# Mutating a helical minibinder against an Actinomycetota metal-binding protein

The target was a metal-binding protein from Actinomycetota, possibly a single domain of it.

Target sequence: MPSAPQTVVDLSGLNLHTGEGKRIELPIELAPFELGGQTYVADPAKPQARLEASRHSSGFAFKLTFPIHIEGPCMRCLEPAALDLDVEAREVDQISAEDSELRSPYVDEDELDIGRWAHDAVMLALPTQILCRPDCLGLCPDCGEPLNDADPTAHEHEKPIDPRWSALKDLKLE

Starting binder, 66 residues: QKFLIFFYLMKKFKKKAKKRARKKARKMKRKGKIFENGISFEFLVQVMTERYLRKFLKAFLKFLKQ

This is the structural model for those sequences.
Amino acid sequence: MPSAPQTVVDLSGLNLHTGEGKRIELPIELAPFELGGQTYVADPAKPQARLEASRHSSGFAFKLTFPIHIEGPCMRCLEPAALDLDVEAREVDQISAEDSELRSPYVDEDELDIGRWAHDAVMLALPTQILCRPDCLGLCPDCGEPLNDADPTAHEHEKPIDPRWSALKDLKLE
Amino acid sequence: QKFLIFFYLMKKFKKKAKKRARKKARKMKRKGKIFENGISFEFLVQVMTERYLRKFLKAFLKFLKQ
């Protein structure tokens, strides 16, 4: 991960007793997002987030929500692109470690690494393509010029064919 | 261009991850672990689903860097 400052929440400092919950509003600093060799950034870099923490007999449950505005290059034509998302994420942390699904990878020694968690949550919420416009035509594969707003006849080139993409369709995921 | 293949795979994996998370949560419910912690079944399903998806995404991004 980049060298950006970590945002953490001190869980012991919340003073939550069993059965209690608390809602916290805080800015979370988000490091840049690296996707496909390109960099995307939050603007503002510290979106205001809501953390809802509830204490249970053996641990915590968390819900994190925040809006985010992200800017970076269009994935098809490289012109400026932006998007707005509403991010939601959920976590649990149970102190007894017998079952790893009940422990959170973001909690260590009563500190919730909310910055790392929020960054991961944004990555998961991103669309598969970040585009300057929904119908972006991209770049001409022959000459590299943008196709949006171009004369349709200026780019009558041979269409590229890449059979290697067909092989990836057969990947099985467990 | 590799992102187009990722899009198709990610859609399939999201559905599979929720099914897998629900199966695991049902197992924990039968063992009594969920109710002892006060965590609702559906909340745990969502937590596990999100964790599976983050794991998949990180593995895929590591693959793209190679």

The site spanned a target strand (A89 to V92), an acidic stretch around D99 and E101, a helix carrying D120, M123 and L124, and neighbouring loops. The binder met it with two helices and their connecting loop. All structures and effects here were computed from predicted interfaces, not measured.

Each mutant was built on and compared with the reference, the best design so far. Mutated residues belong to the binder, and their partners to the target.

## Q1N and K2L

Neither Q1 nor K2, at the binder's N-terminus, made steady contact. Replacing them was predicted to be neutral. N1 and L2 were equally uninvolved, and the starting design remained the reference.

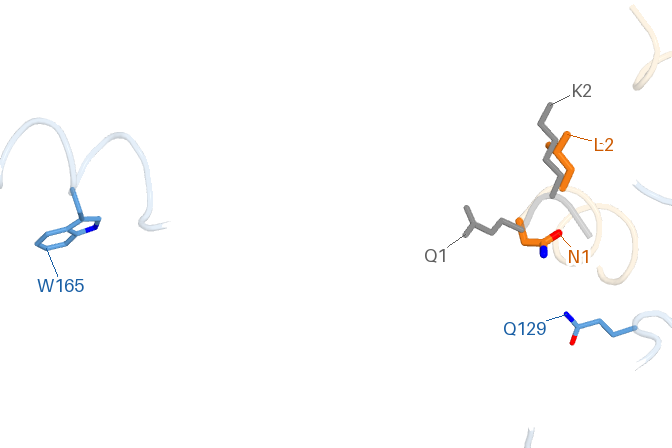
Q1N and K2L near target Q129 and W165, with old side chains gray, new ones orange and target residues blue. These views use one predicted model apiece and draw its polar contacts as dashes; the text counts only contacts that most of the models share.

## L4N and E50V

L4 in the first helix grazed Q129. E50 in the second packed against A89 and bound R90 through a salt bridge and a backbone hydrogen bond. The modelled interaction got weaker, and the pair was dropped. N4 had no steady partner, V50 lay against L124, and binder R54 and K58 lost salt bridges. Valine cannot reproduce glutamate's polar bonds, a likely cause, although N4 may have contributed.

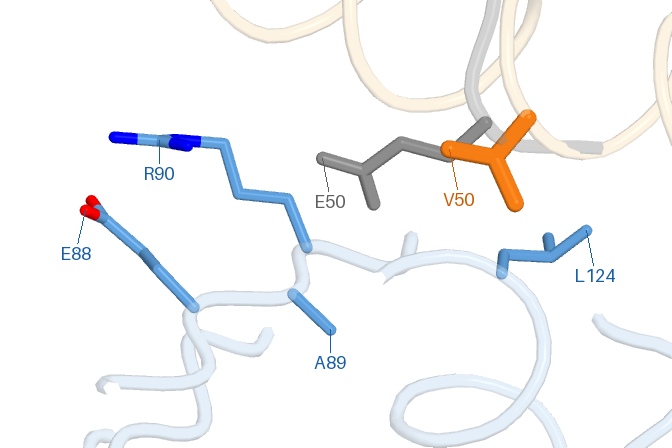
E50V with target E88, A89, R90 and L124.

## F6H and L9M

In the first helix, F6 brushed T128 and L9 had no regular partner. Predicted affinity was unchanged. Neither new residue engaged the target, suggesting that the phenyl ring had added little.

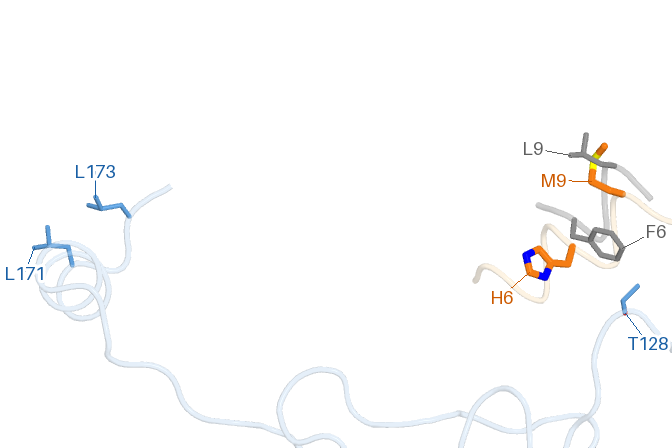
F6H and L9M with target T128, L171 and L173.

## Q1N and N37K

Q1 was free of the target, while N37 in the connecting loop lightly touched H56 and S57. This pair was predicted to be neutral. N1 skimmed M75 and K37 skimmed H56, so the added charge found no salt bridge.

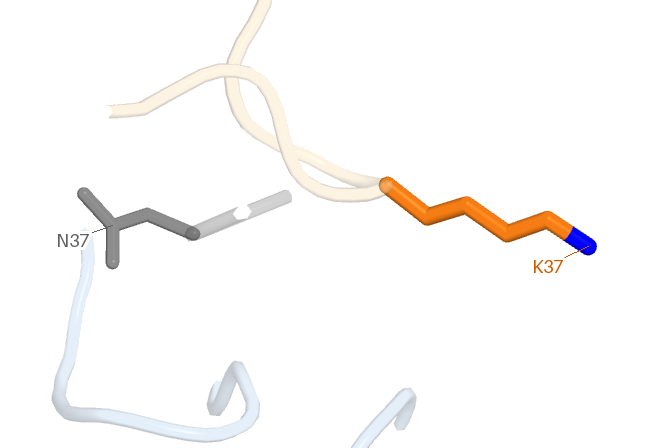
N37K, with the old binder laid onto the new pose and no target residue close enough to draw.

## L9I and K58Y

L9 lay off the interface, and K58 in the second helix formed a salt bridge with D120. The mutations were expected to leave affinity about the same. I9 stayed unengaged, while Y58 hydrogen-bonded to D120, so a charge did not seem essential here.

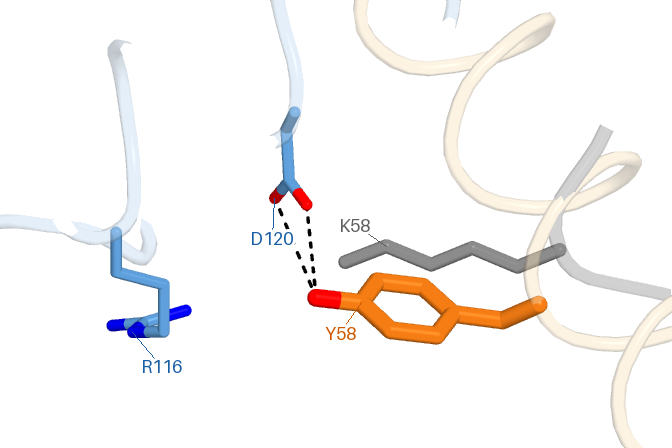
K58Y with target R116 and D120.

## N37K and R51K

N37 grazed H56 and S57. R51 in the second helix paired with E91 and hydrogen-bonded to the backbone of V92, E101 and R103. The modelled interaction held steady. K37 only brushed H56, but K51 kept the E91 and R103 bonds and packed on E101, perhaps preserving what mattered. Binder E50 and K58 lost their salt bridges, possibly offset by new contacts from binder E36 to target H56 and S57.

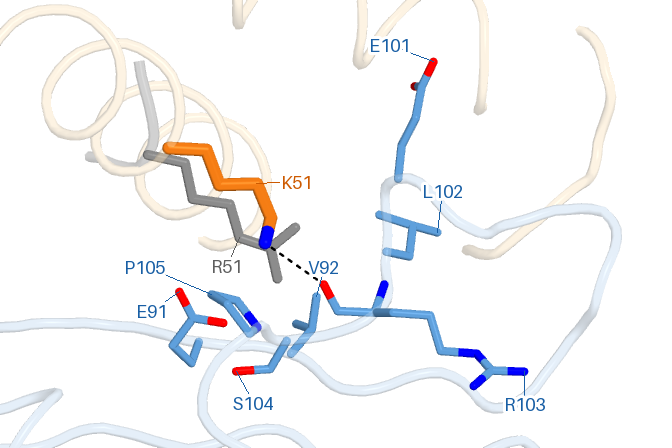
R51K with target E91, V92 and E101 to P105.

## Q1N and F3Y

Q1 had no steady partner, whereas F3 rested on L35, G36 and M75. Predicted affinity hardly moved. N1 remained free, and Y3 kept G36 and hydrogen-bonded to its backbone, apparently an even trade for the lost hydrophobic packing.

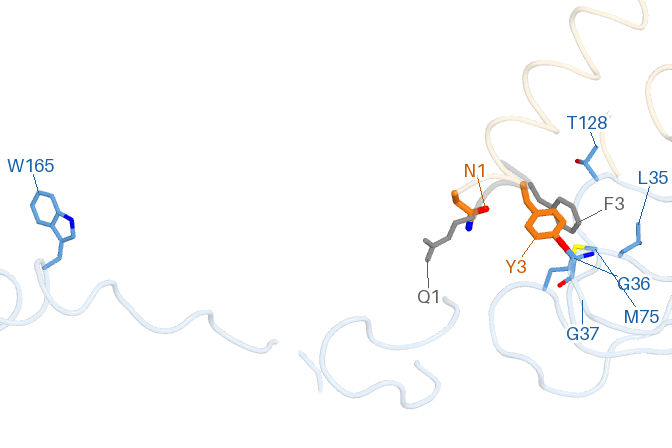
F3Y and Q1N with target L35, G36, G37, M75, T128 and W165.

## L9F and M48L

L9 made no lasting contact, and M48 in the second helix just reached E101. These mutations were predicted to be neutral. F9 found no surface for its ring, and L48 was as marginal as the methionine.

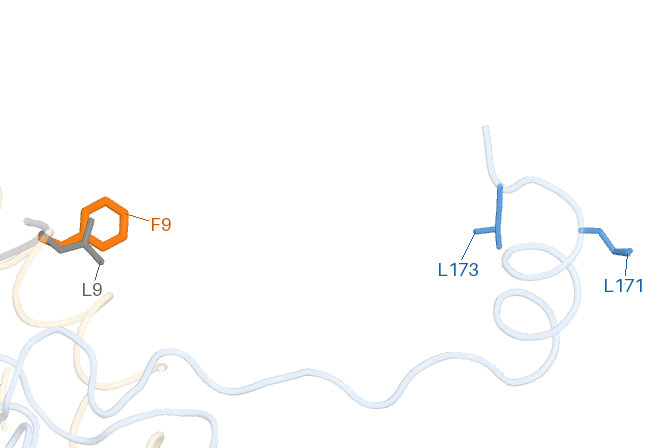
L9F with target L171 and L173.

## M10L and K16I

In the first helix, M10 grazed L124 and K16 was unengaged. No change in affinity was expected from this mutant. L10 grazed the same leucine and I16 found no partner, leaving the local chemistry much as before.

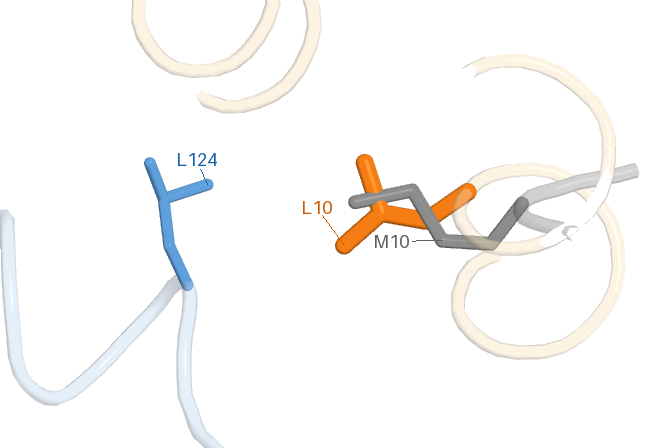
M10L beside target L124.

## F13L and L57A

F13 in the first helix was clear of the target, while L57 in the second packed on M123 and L124. The modelled interaction was about as strong as the reference's. Neither L13 nor A57 made steady contact, so the packing at 57 appeared dispensable despite its good hydrophobic match.

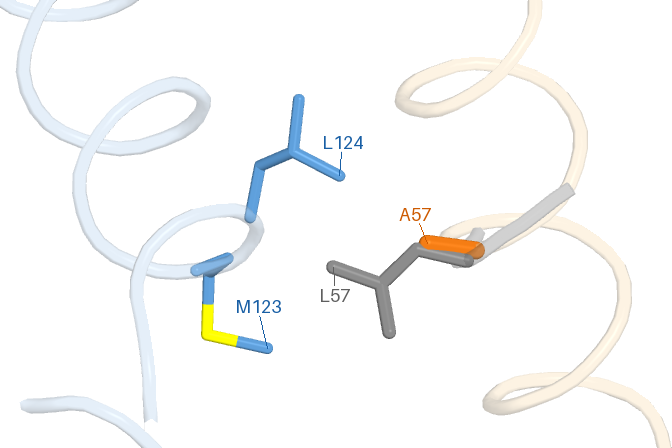
L57A with target M123 and L124.

## K24R and L57I

K24 in the first helix packed and paired with E101, and L57 lay on M123 and L124. Together the mutations were predicted to be neutral. R24 bridged D99 and E101, and I57 kept leucine's partners. Exposed salt bridges often add little, since water competes for the charges.

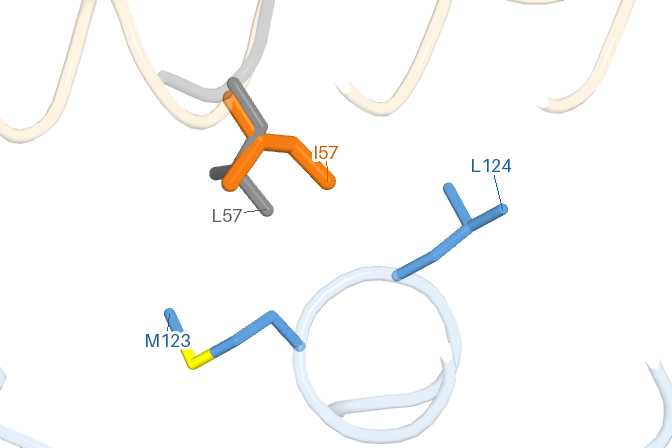
L57I with target M123 and L124.

## F13R and L61I

F13 had no partner, and L61, late in the second helix, brushed M123. Predicted affinity stayed level, and the starting design was still the reference. R13 made no steady contact and I61 remained peripheral, which probably explained the tolerance.

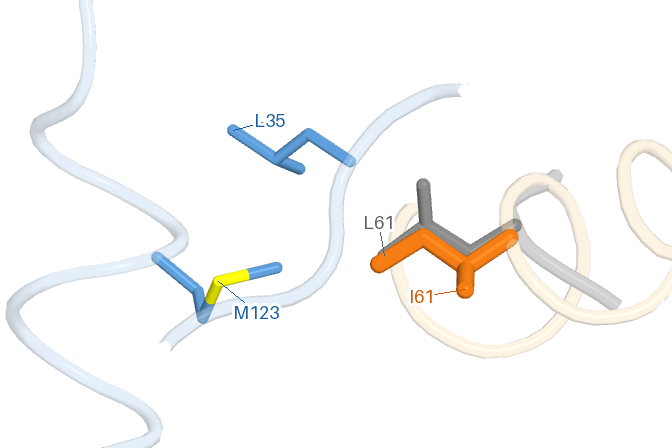
L61I with target L35 and M123.

## F7M and L44W

F7 packed on T128, while L44 in the second helix only just reached V92 and L102. The pair was predicted to strengthen binding and became the reference. M7 kept T128, and W44 packed against V92, Q94 and L102. Binder L4 also settled on M75, and binder K14 hydrogen-bonded to the target L124 backbone. The large indole plausibly filled space that leucine could not, although neither mutation was tested alone.

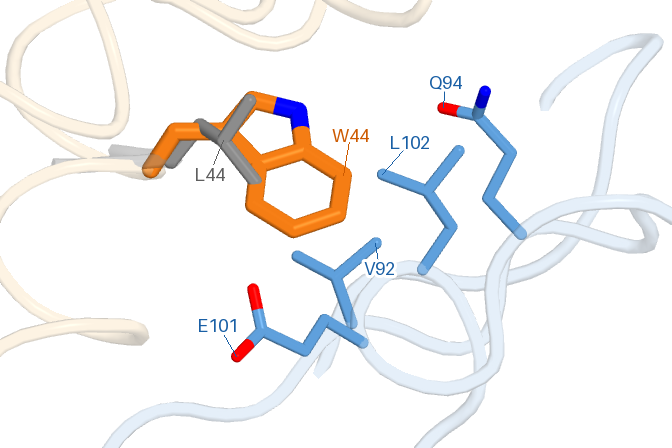
L44W with target V92, Q94, E101 and L102.

## F43M and K55Y

In the second helix, F43 covered A61, R90 and V92, and K55 had no steady partner. Predicted affinity was lower, so the F7M/L44W reference stood. Y55 remained unengaged, M43 lost A61, and binder E50 lost its A89 packing and its hydrogen bond to the R90 backbone. A flat ring probably suited this strand surface better than a flexible methionine, though K55Y could not be excluded as a cause.

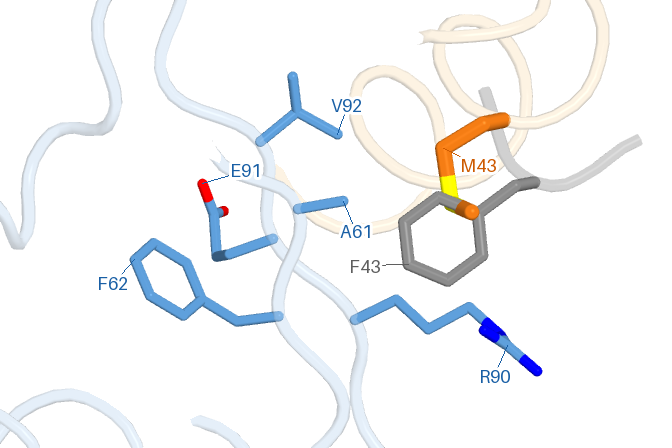
F43M with target A61, F62, R90, E91 and V92.

## L4V and M10L

In the reference, L4 packed on M75 and M10 grazed L124. The modelled interaction got stronger, and both mutations were carried forward. V4 packed on Q129 instead, L10 still only grazed L124, and binder K14 lost its hydrogen bond. The earlier neutral M10L/K16I pair hinted that valine mattered more, but that background differed, and the contacts offered no clear explanation.

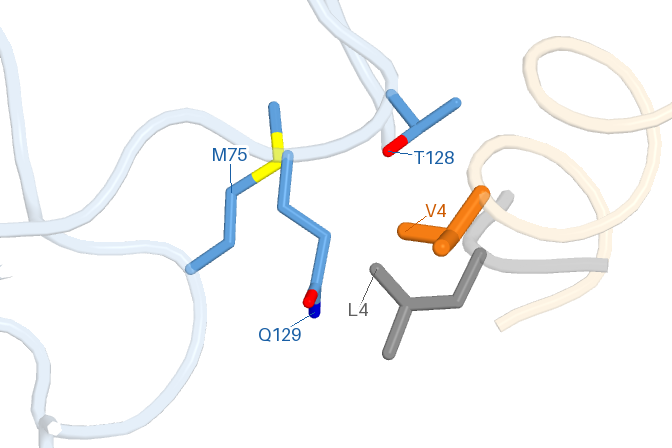
L4V with target M75, T128 and Q129.

## M28L and Q46S

M28 in the first helix now barely reached D99 and E101, while Q46 in the second packed on and hydrogen-bonded to R90. The pair was predicted to be neutral and was not kept. L28 brushed E101 and L102, and the short S46 scarcely reached R90, suggesting that glutamine's bond was secondary.

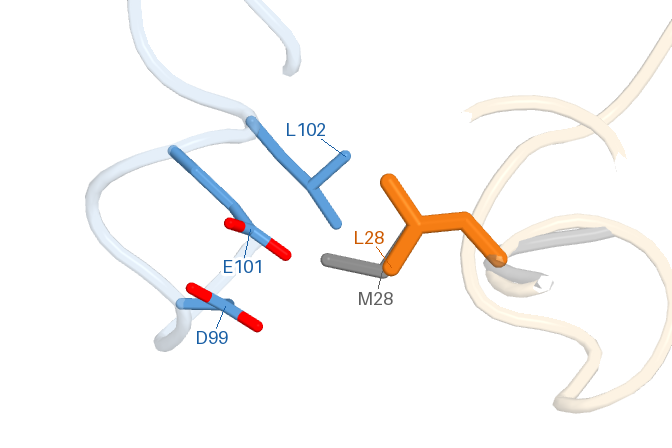
M28L with target D99, E101 and L102.

## F60Y and L61Q

Near the binder's C-terminus, F60 was unengaged and L61 brushed M123. Affinity was expected to stay about the same, leaving the reference in place. Y60 had no partner and Q61 still brushed M123, so this edge seemed to accept polar groups.

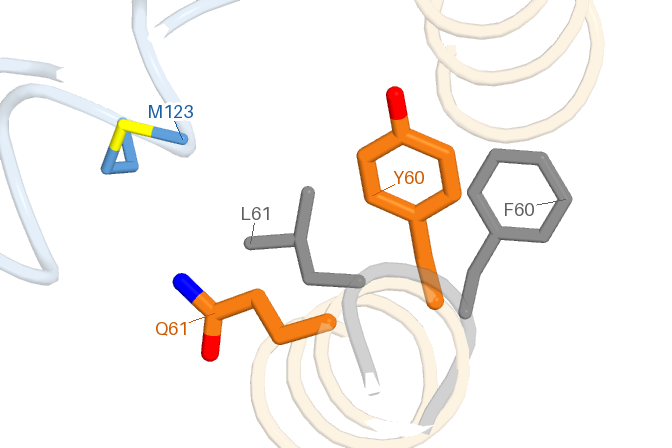
L61Q and F60Y with target M123.

## E50K and L61K

E50 packed on A89 and R90, with its salt bridge and backbone hydrogen bond to R90, and L61 lightly touched M123. This mutant was predicted to be strongly deleterious and was discarded. K50 left R90 for L124, and K61 had no steady contact. Since position 61 had tolerated isoleucine and glutamine, the likelier cause was the charge reversal beside R90, which both removed bonds and introduced repulsion.

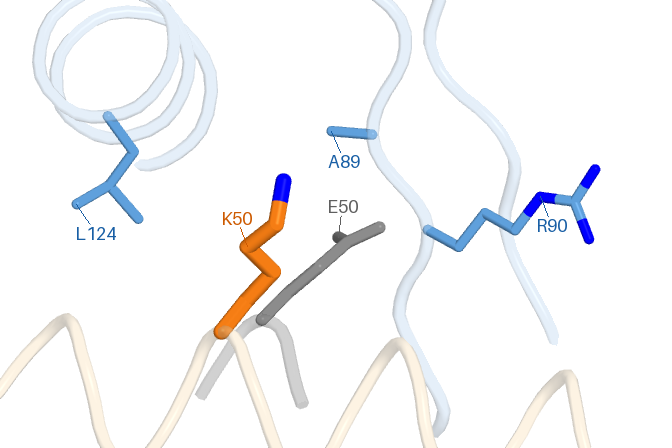
E50K with target A89, R90 and L124.

## The best design and what the target wanted

The best design carried L4V, F7M, M10L and L44W, with a confidently modelled interface and higher predicted affinity than the start.

Final sequence: QKFVIFMYLLKKFKKKAKKRARKKARKMKRKGKIFENGISFEFWVQVMTERYLRKFLKAFLKFLKQ

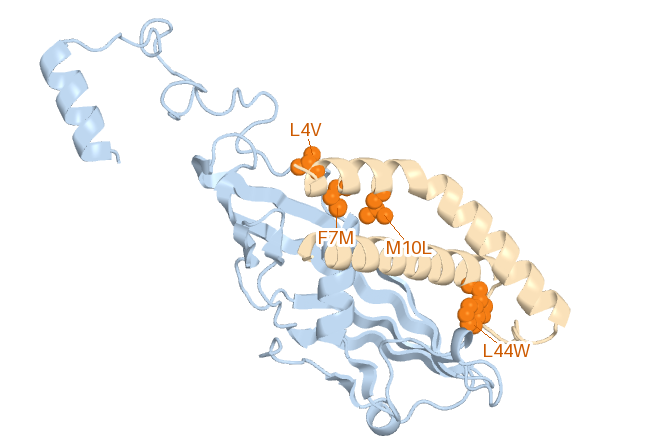
The final complex, with the target pale blue, the binder pale orange and side chains that differ from the start as orange spheres.

The predictions favored a second helix anchored on the target's A89 to V92 strand. That meant glutamate at binder 50 facing target R90, an aromatic ring at 43 over target A61 and V92, and tryptophan at 44 reaching target V92, Q94 and L102. Binder 51 accepted arginine or lysine opposite target E91, which also paired with the untested binder R54. In the first helix, the favored set was V4 against target Q129, M7 against target L126 and T128, and L10 near target L124. These preferences all came from paired mutations, so individual credit remained an inference.

Binder positions 1, 2, 9 and 13 tolerated substitution, and shortening 46 or 57 had little predicted cost. The changes to avoid were removing the acid at 50, above all for a positive charge, and probably giving up the ring at 43.